# Fitting a nanobody to a helix and strand edge of S-adenosylmethionine decarboxylase

A surface that mixes exposed hydrocarbon, charged side chains and open backbone poses an awkward problem: a binder must cover the greasy parts while replacing the water it strips from the polar ones. Here that surface belonged to bacterial S-adenosylmethionine decarboxylase proenzyme, and the binder was a nanobody. All structures and effects were computed, by comparing predicted interfaces, and none was measured.

Target: MEHLGRHLILEYWEATNLDNPELTERALTEAALAGGATLLSVRTHQFAPQGVSGVAIIAESHISIHTWPEYNYAAVDIFTCGDRVDPHKMDEVLSRYFRPKRKNITEMLRGLRMEDEVGEDVTADLPEIAAVEAGQL

Starting nanobody: QVQLQESGGGLVQPGGSLRLSCAASGSLDDKYYVGWYRQVPGKERELVATILSEDKKTFADSARGRFTISRGNAKNTVYLQMNNLKPEDTAVYYCWSLKLGSSTEGTWGQGTQVTVSS

Structure prediction before any mutation:
Amino acid sequence: MEHLGRHLILEYWEATNLDNPELTERALTEAALAGGATLLSVRTHQFAPQGVSGVAIIAESHISIHTWPEYNYAAVDIFTCGDRVDPHKMDEVLSRYFRPKRKNITEMLRGLRMEDEVGEDVTADLPEIAAVEAGQL
Amino acid sequence: QVQLQESGGGLVQPGGSLRLSCAASGSLDDKYYVGWYRQVPGKERELVATILSEDKKTFADSARGRFTISRGNAKNTVYLQMNNLKPEDTAVYYCWSLKLGSSTEGTWGQGTQVTVSS
């Protein structure tokens, strides 16, 4: 079985520090470094009336977060390629910053051969995902 | 944006030591992550070590216990002390930094060659 990347989809519920772009930048930076990634850049954007989107561009792909302070929730994804980086260490660091009391972690293998993708196991057991329009940068 | 210049690379025998220096064009105060990556031709860059402060350092597993990272007395220099060098440590070593603040880009030096060979 071969795959091109690992994609962790994380739900951070009952989380804190969700409306602080400077803290989010630090969290993304330290997560990338703790996971051993080659950190290329970090960008955050704070929305009105609240909420932060952030991304760390790493040579191994990316780490991203979007927060909903009004629901105490953050959507996190960690996409890595190669075997040198550890996305679970990245999650550990982000969790220290955002302190979710409840997490859900789904790991997806990306770029998998078709016979290895049987069953599209991402069906009715997943939380409903609301459509998100493209926002301002 | 600071400019970074590495020095201290060279040829060394297995078991030997080298000290790499990274000199910045300006102060690398406590708002800068600074560190070292290395690259073997045909492979991706690999994290070696980073420092923000004496209490906040990161090391790759391959470096832990053999390498140390420190800031110089002048606030514009970071050192990588590499001990017990192995042929697998042969690479171009790049200094890297990222300034804390909103929306920043990483900065890279030009690299210094380290060769570990008999």

Numbering runs sequentially along each chain, without an antibody scheme. The target presented a helix carrying E25, R26, T29, E30 and L33, followed by a loop through L39 and a strand from L40 to R43. The nanobody laid CDR1 and CDR2 against the helix, framework against the loop, and CDR3 along the strand. Each mutant was made from the working design, the best so far, and compared with it.

## 1. L98T

Binder L98, in CDR3, packed against T29 of the target helix. L98T was predicted to be a large step back from the starting design, and the model could no longer place the nanobody with confidence. Threonine is shorter and more polar, so it probably supplied too little hydrocarbon between helix and strand.

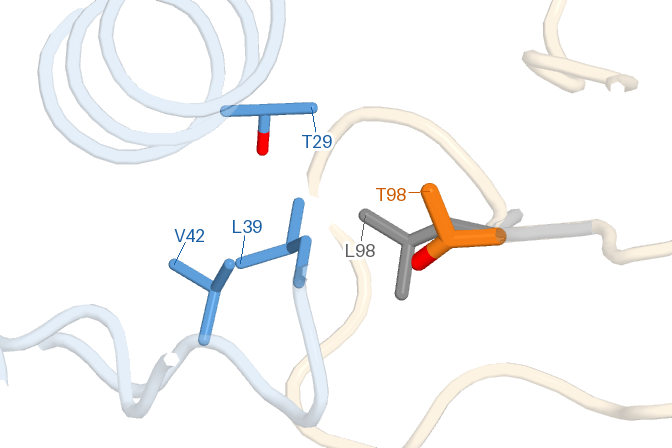
L98T, laid onto the earlier pose near target T29, L39 and V42, with the old side chain gray, the new one orange and target residues blue. Throughout, dashed lines are the polar contacts of just the one model drawn; the discussion ignores those that don't recur across predictions.

## 2. W96L and K99N

In CDR3, W96 lay against target L33 and L39 and hydrogen-bonded to the L39 backbone, while K99 only grazed target E25. Introduced together, W96L and K99N severely impaired predicted binding. No reliable pose emerged. I suspected the tryptophan, since leucine offers neither its broad ring nor its NH donor, but the pair could not separate the effects.

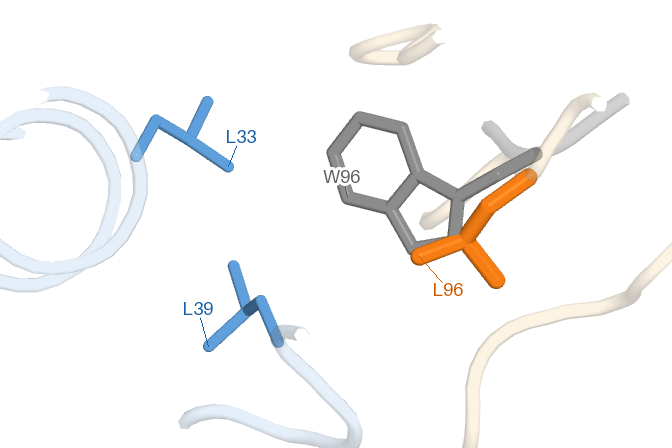
W96L beside target L33 and L39.

## 3. L98I

L98I swapped the leucine resting on target T29 for its isomer. In silico, this raised affinity, and the mutant became the working design. I98 packed on target L39 and S41 instead. Branching nearer the backbone apparently directed its bulk toward the strand. Threonine branches there too, so hydrophobic bulk seemed necessary as well as shape.

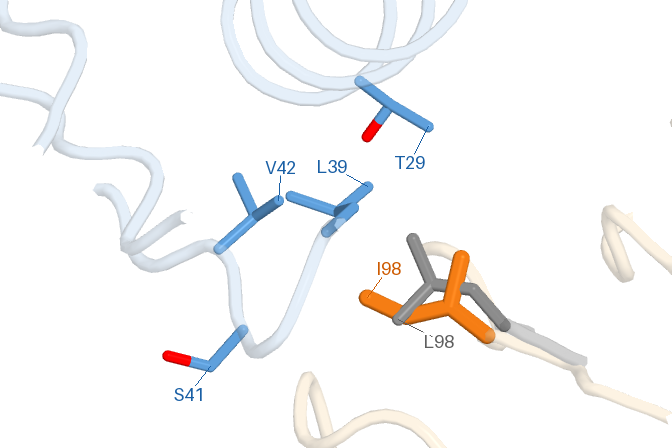
L98I among target T29, L39, S41 and V42.

## 4. T50L and W96M

Binder T50, in CDR2, touched target L33, as did W96, which also packed on and hydrogen-bonded to target L39. After T50L and W96M, the nanobody was expected to bind far more loosely. Its position became uncertain. Flexible methionine may have been a poor substitute for a flat, hydrogen-bonding ring, though leucine could also have crowded position 50.

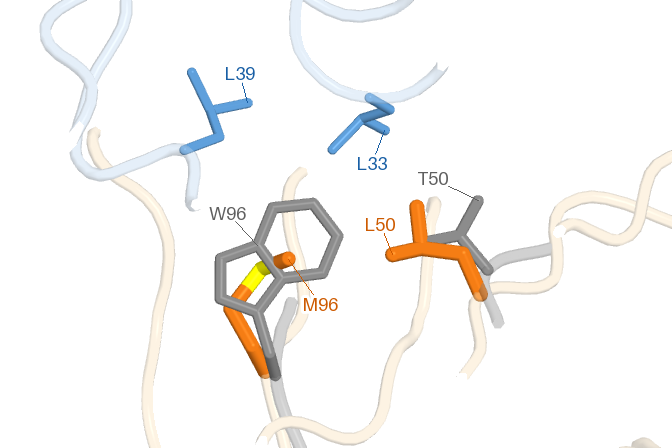
W96M and T50L with target L33 and L39.

## 5. Y33D and L100I

Binder Y33, in CDR1, covered target T29, E30 and L33 and hydrogen-bonded to E30; L100, in CDR3, leaned on target E25 and R26. Y33D with L100I was a major predicted regression. The model found no convincing complex. Aspartate would remove the ring and bring negative charge near target E30, a plausible penalty, although L100I might have contributed.

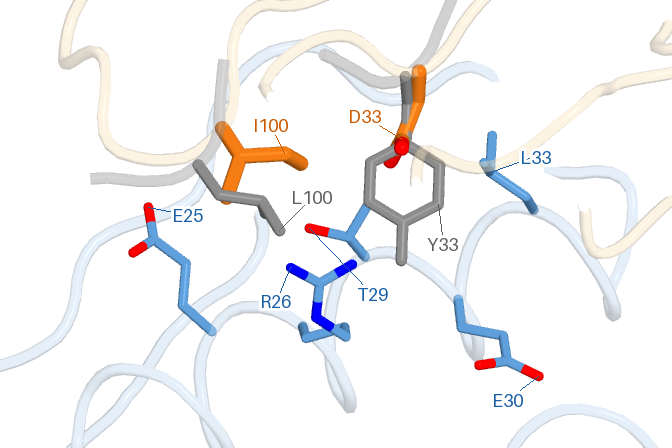
Y33D and L100I along target E25, R26, T29, E30 and L33.

## 6. G101N

Binder G101, in CDR3, made a backbone hydrogen bond to target E25. Introducing G101N sharply weakened modelled binding. That bond survived and N101 reached target E22, but binder L100 lost its packing on E25. Glycine permits backbone angles that other residues resist, and this turn may have needed them to seat its neighbour.

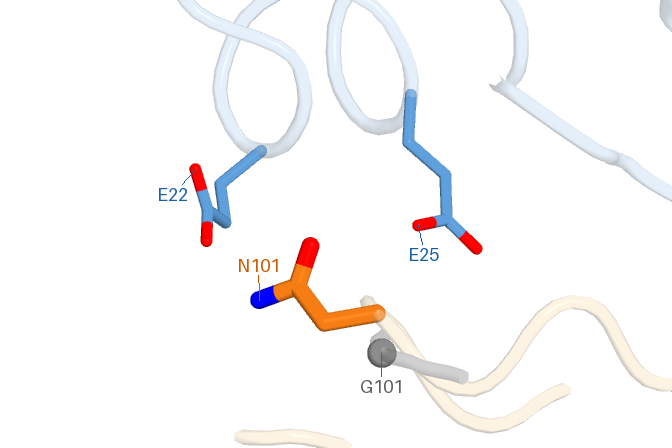
G101N near target E22 and E25.

## 7. Y33E and T58A

Binder Y33 lay on target T29, E30 and L33, hydrogen-bonding to E30, while T58, in CDR2, brushed target L33 and A34. In silico, Y33E with T58A left affinity about the same, and neither was kept.

The nanobody, however, adopted a different pose. Binder E33 formed a salt bridge with target R26 while sitting near the like charge of E30, and A58 packed on target E22 and L23. The tie therefore said little about whether the original pose could spare the tyrosine.

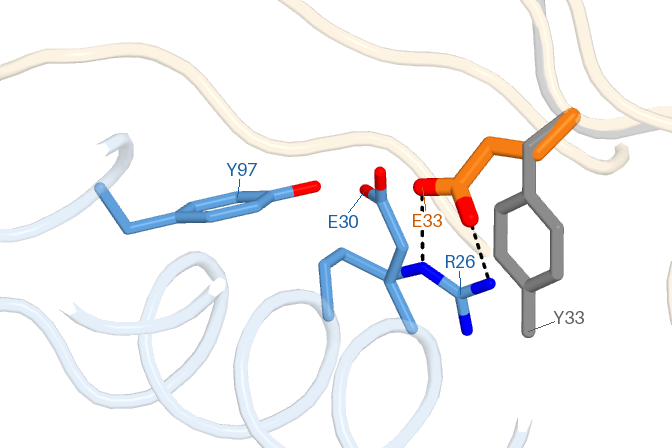
Y33E with target R26, E30 and Y97, the old binder laid onto the new pose.

## 8. T50W and G101I

Binder T50 packed on target L33, and the G101 backbone bonded to target E25. After T50W and G101I, predicted binding was much looser. W50 still touched target L33, but binder Y33 no longer did. I101 hardly reached target E25, and L100 lost its packing there. New hydrogen bonds, from binder K56 to target Y97 and binder S102 to target E25, did not compensate. Both crowding and a distorted turn were plausible.

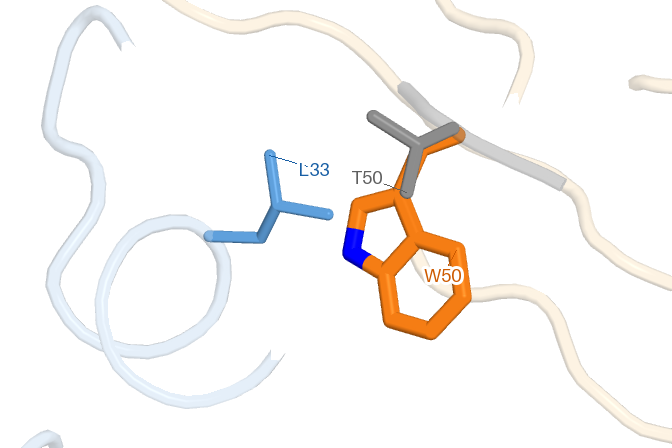
T50W against target L33.

## 9. S103N

Binder S103, in CDR3, had no persistent target contact in the working design. S103N made essentially no predicted difference and was not retained. N103 packed on target R43, and binder E105 on target S41, but such peripheral contacts probably buried too little to matter.

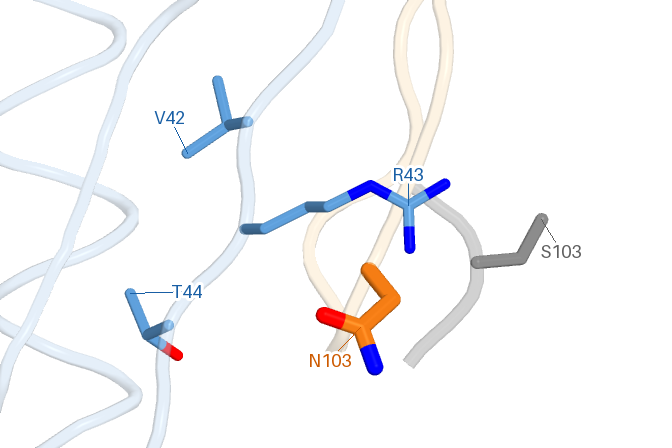
S103N near target V42, R43 and T44, the old binder laid onto the new pose.

## 10. T104R and E105Q

In CDR3, T104 packed on target V42 and hydrogen-bonded to its backbone through both main chain and side chain; E105 skimmed target L40 and S41. Introducing T104R and E105Q impaired predicted binding.

R104 kept the main-chain bond, packed on target E25, V42 and R43, and formed a salt bridge with E25. Binder D61 gained another with target K89, while Q105 remained marginal. The contacts did not explain the loss, though immobilizing and desolvating an arginine can cost more than it returns.

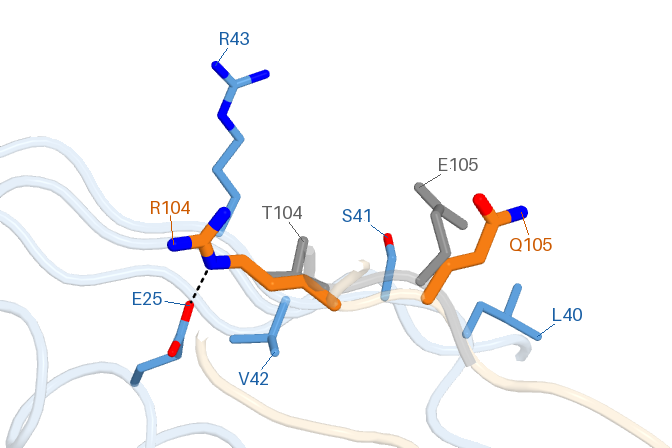
T104R and E105Q with target E25, L40, S41, V42 and R43.

## 11. T104S

T104S removed just a methyl group from the threonine that packed on and bonded to target V42. Computed affinity rose, and this mutant became the working design. S104 kept the backbone pairing with V42 and hydrogen-bonded to target E25. Losing the methyl presumably let the hydroxyl turn more readily toward that carboxylate.

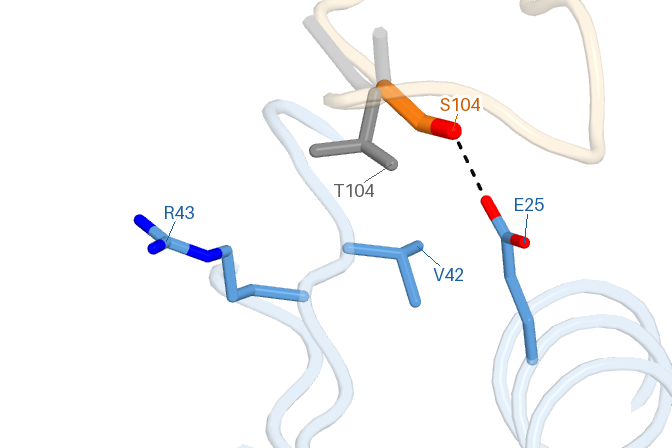
T104S with target E25, V42 and R43.

## 12. K56T and G106A

Binder K56, in CDR2, packed against target E30 and formed a salt bridge with it; G106, in CDR3, paired backbone to backbone with target L40. After K56T and G106A, the nanobody was expected to bind more tightly, and both were carried forward.

A106 preserved the pairing and added packing on L40, whereas T56 scarcely reached E30. Binder T58 gained contact with target L33 as binder Y33 lost it. The salt bridge was evidently dispensable here, and alanine may have steadied the strand, but neither mutation was tested alone.

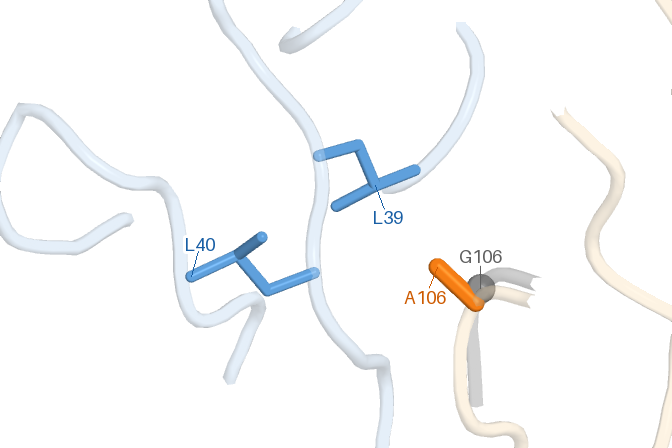
G106A beside target L39 and L40.

## 13. S103N

In the updated working design, binder S103 hydrogen-bonded to target R43. S103N brought no appreciable predicted change, so serine stayed. N103 only grazed target V42 and R43, suggesting that the lost bond had been worth little, as is common where water competes.

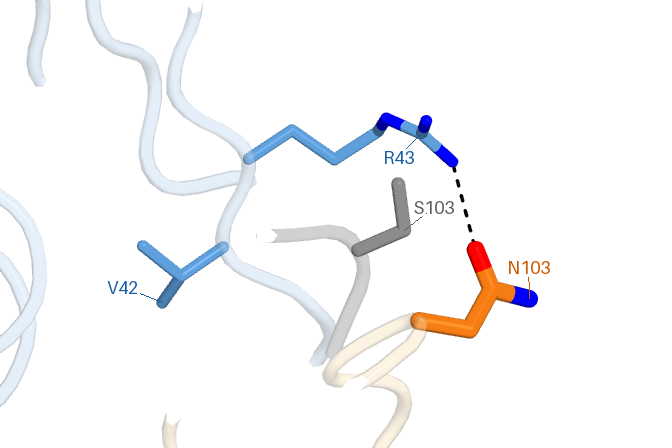
S103N near target V42 and R43.

## 14. Y33L and G101A

Binder Y33 now packed on target T29 and E30, still hydrogen-bonding to E30, and the G101 backbone bonded to target E25. Introducing Y33L and G101A greatly impaired modelled binding. The new leucine touched target L33 but gave up the tyrosine's contacts. A101 kept its backbone bond, yet binder L100 slipped off target E25, as with the other glycine replacements. Even a methyl may have disturbed the turn, although either mutation could have driven the loss.

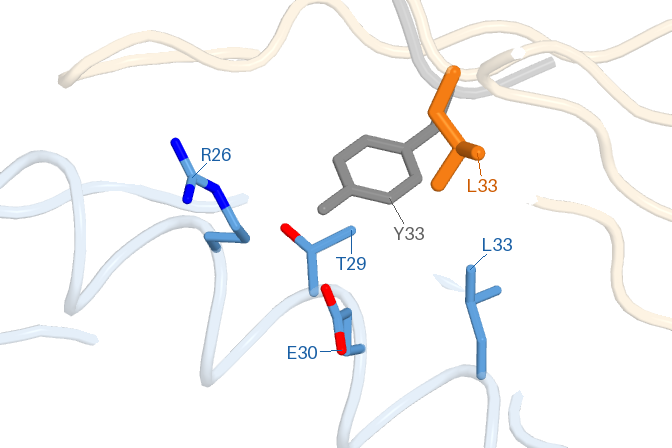
Y33L with target R26, T29, E30 and L33.

## 15. L52I

Binder L52, in CDR2, made only glancing contact with target E30. In silico, L52I did not noticeably alter affinity, and it was set aside. I52 had no steady target contact, so the position probably lay too far out for branching to matter.

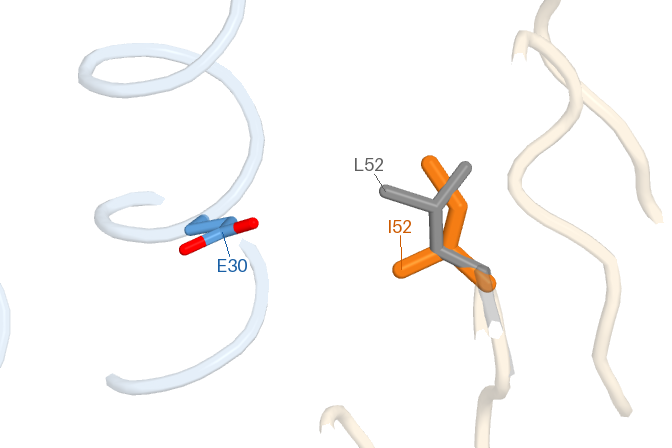
L52I near target E30.

## 16. T58I and W96V

Binder T58 packed on target L33, while W96 spanned target L33 and L39 and bonded to the L39 backbone. After T58I and W96V, the nanobody was predicted to bind much more weakly. No dependable pose remained, as in the other mutants lacking this tryptophan. Valine probably left the hydrophobic patch underfilled, though T58I could not be excluded.

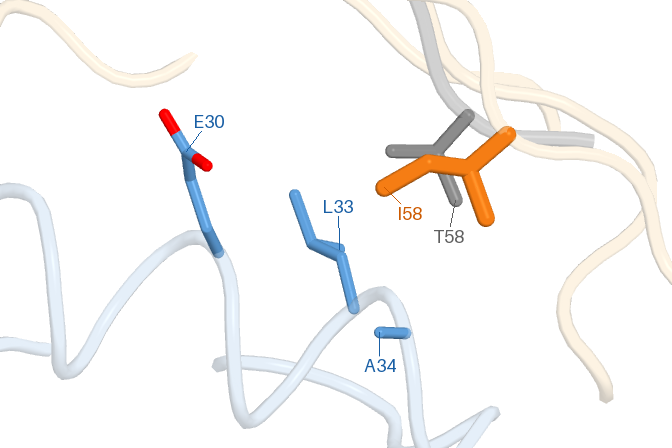
T58I beside target E30, L33 and A34.

## 17. T58Y

T58Y put an aromatic ring in place of the threonine touching target L33. The prediction was roughly level with the working design, which stayed unchanged. Y58 packed on target E30, L33 and A34 and hydrogen-bonded to E30, and binder Y33 regained target L33. There was evidently room for bulk, but the contacts did not reveal why it brought no gain.

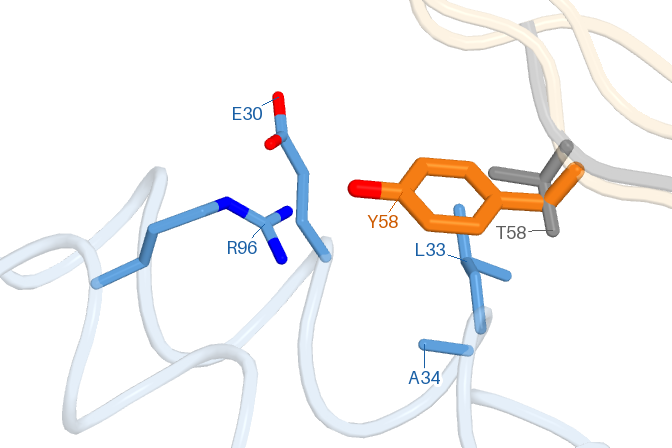
T58Y with target E30, L33, A34 and R96.

## What the target asks of a binder

The best design was mutant 12, carrying K56T, L98I, T104S and G106A. It had a confidently modelled interface and was predicted to bind far better than the start.

Final nanobody: QVQLQESGGGLVQPGGSLRLSCAASGSLDDKYYVGWYRQVPGKERELVATILSEDTKTFADSARGRFTISRGNAKNTVYLQMNNLKPEDTAVYYCWSIKLGSSSEATWGQGTQVTVSS

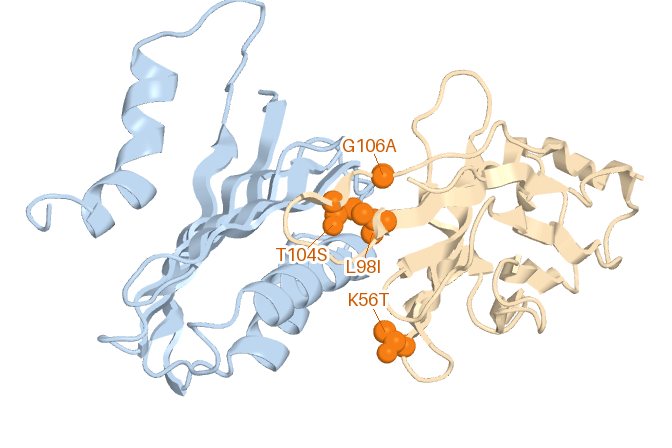
The final complex, with the target pale blue, the binder pale orange and side chains that differ from the start as orange spheres.

The predictions favored close hydrophobic cover of target L33 and L39, centred on binder W96 with its backbone hydrogen bond, and flanked by L47, T50 and an isoleucine at 98. Every mutant replacing W96 or enlarging T50 fared much worse, although each carried a second mutation. In the unchanged framework, Y37 bonded to the backbone of target A37 and L39, and both Y37 and W108 packed on target T38.

Along the target strand, the predictions favored small residues with backbone pairing: binder S104 opposite V42, its hydroxyl reaching target E25, and binder A106 opposite L40. On the helix, they favored keeping binder G101 and L100 at target E25 and, less certainly, binder Y33 at target E30.

They argued against a small polar residue at binder position 98, any side chain at 101 and possibly a long one at 104. Binder positions 52, 58 and 103 tolerated single changes without reward, and extra salt bridges or peripheral contacts were no guarantee of higher predicted affinity.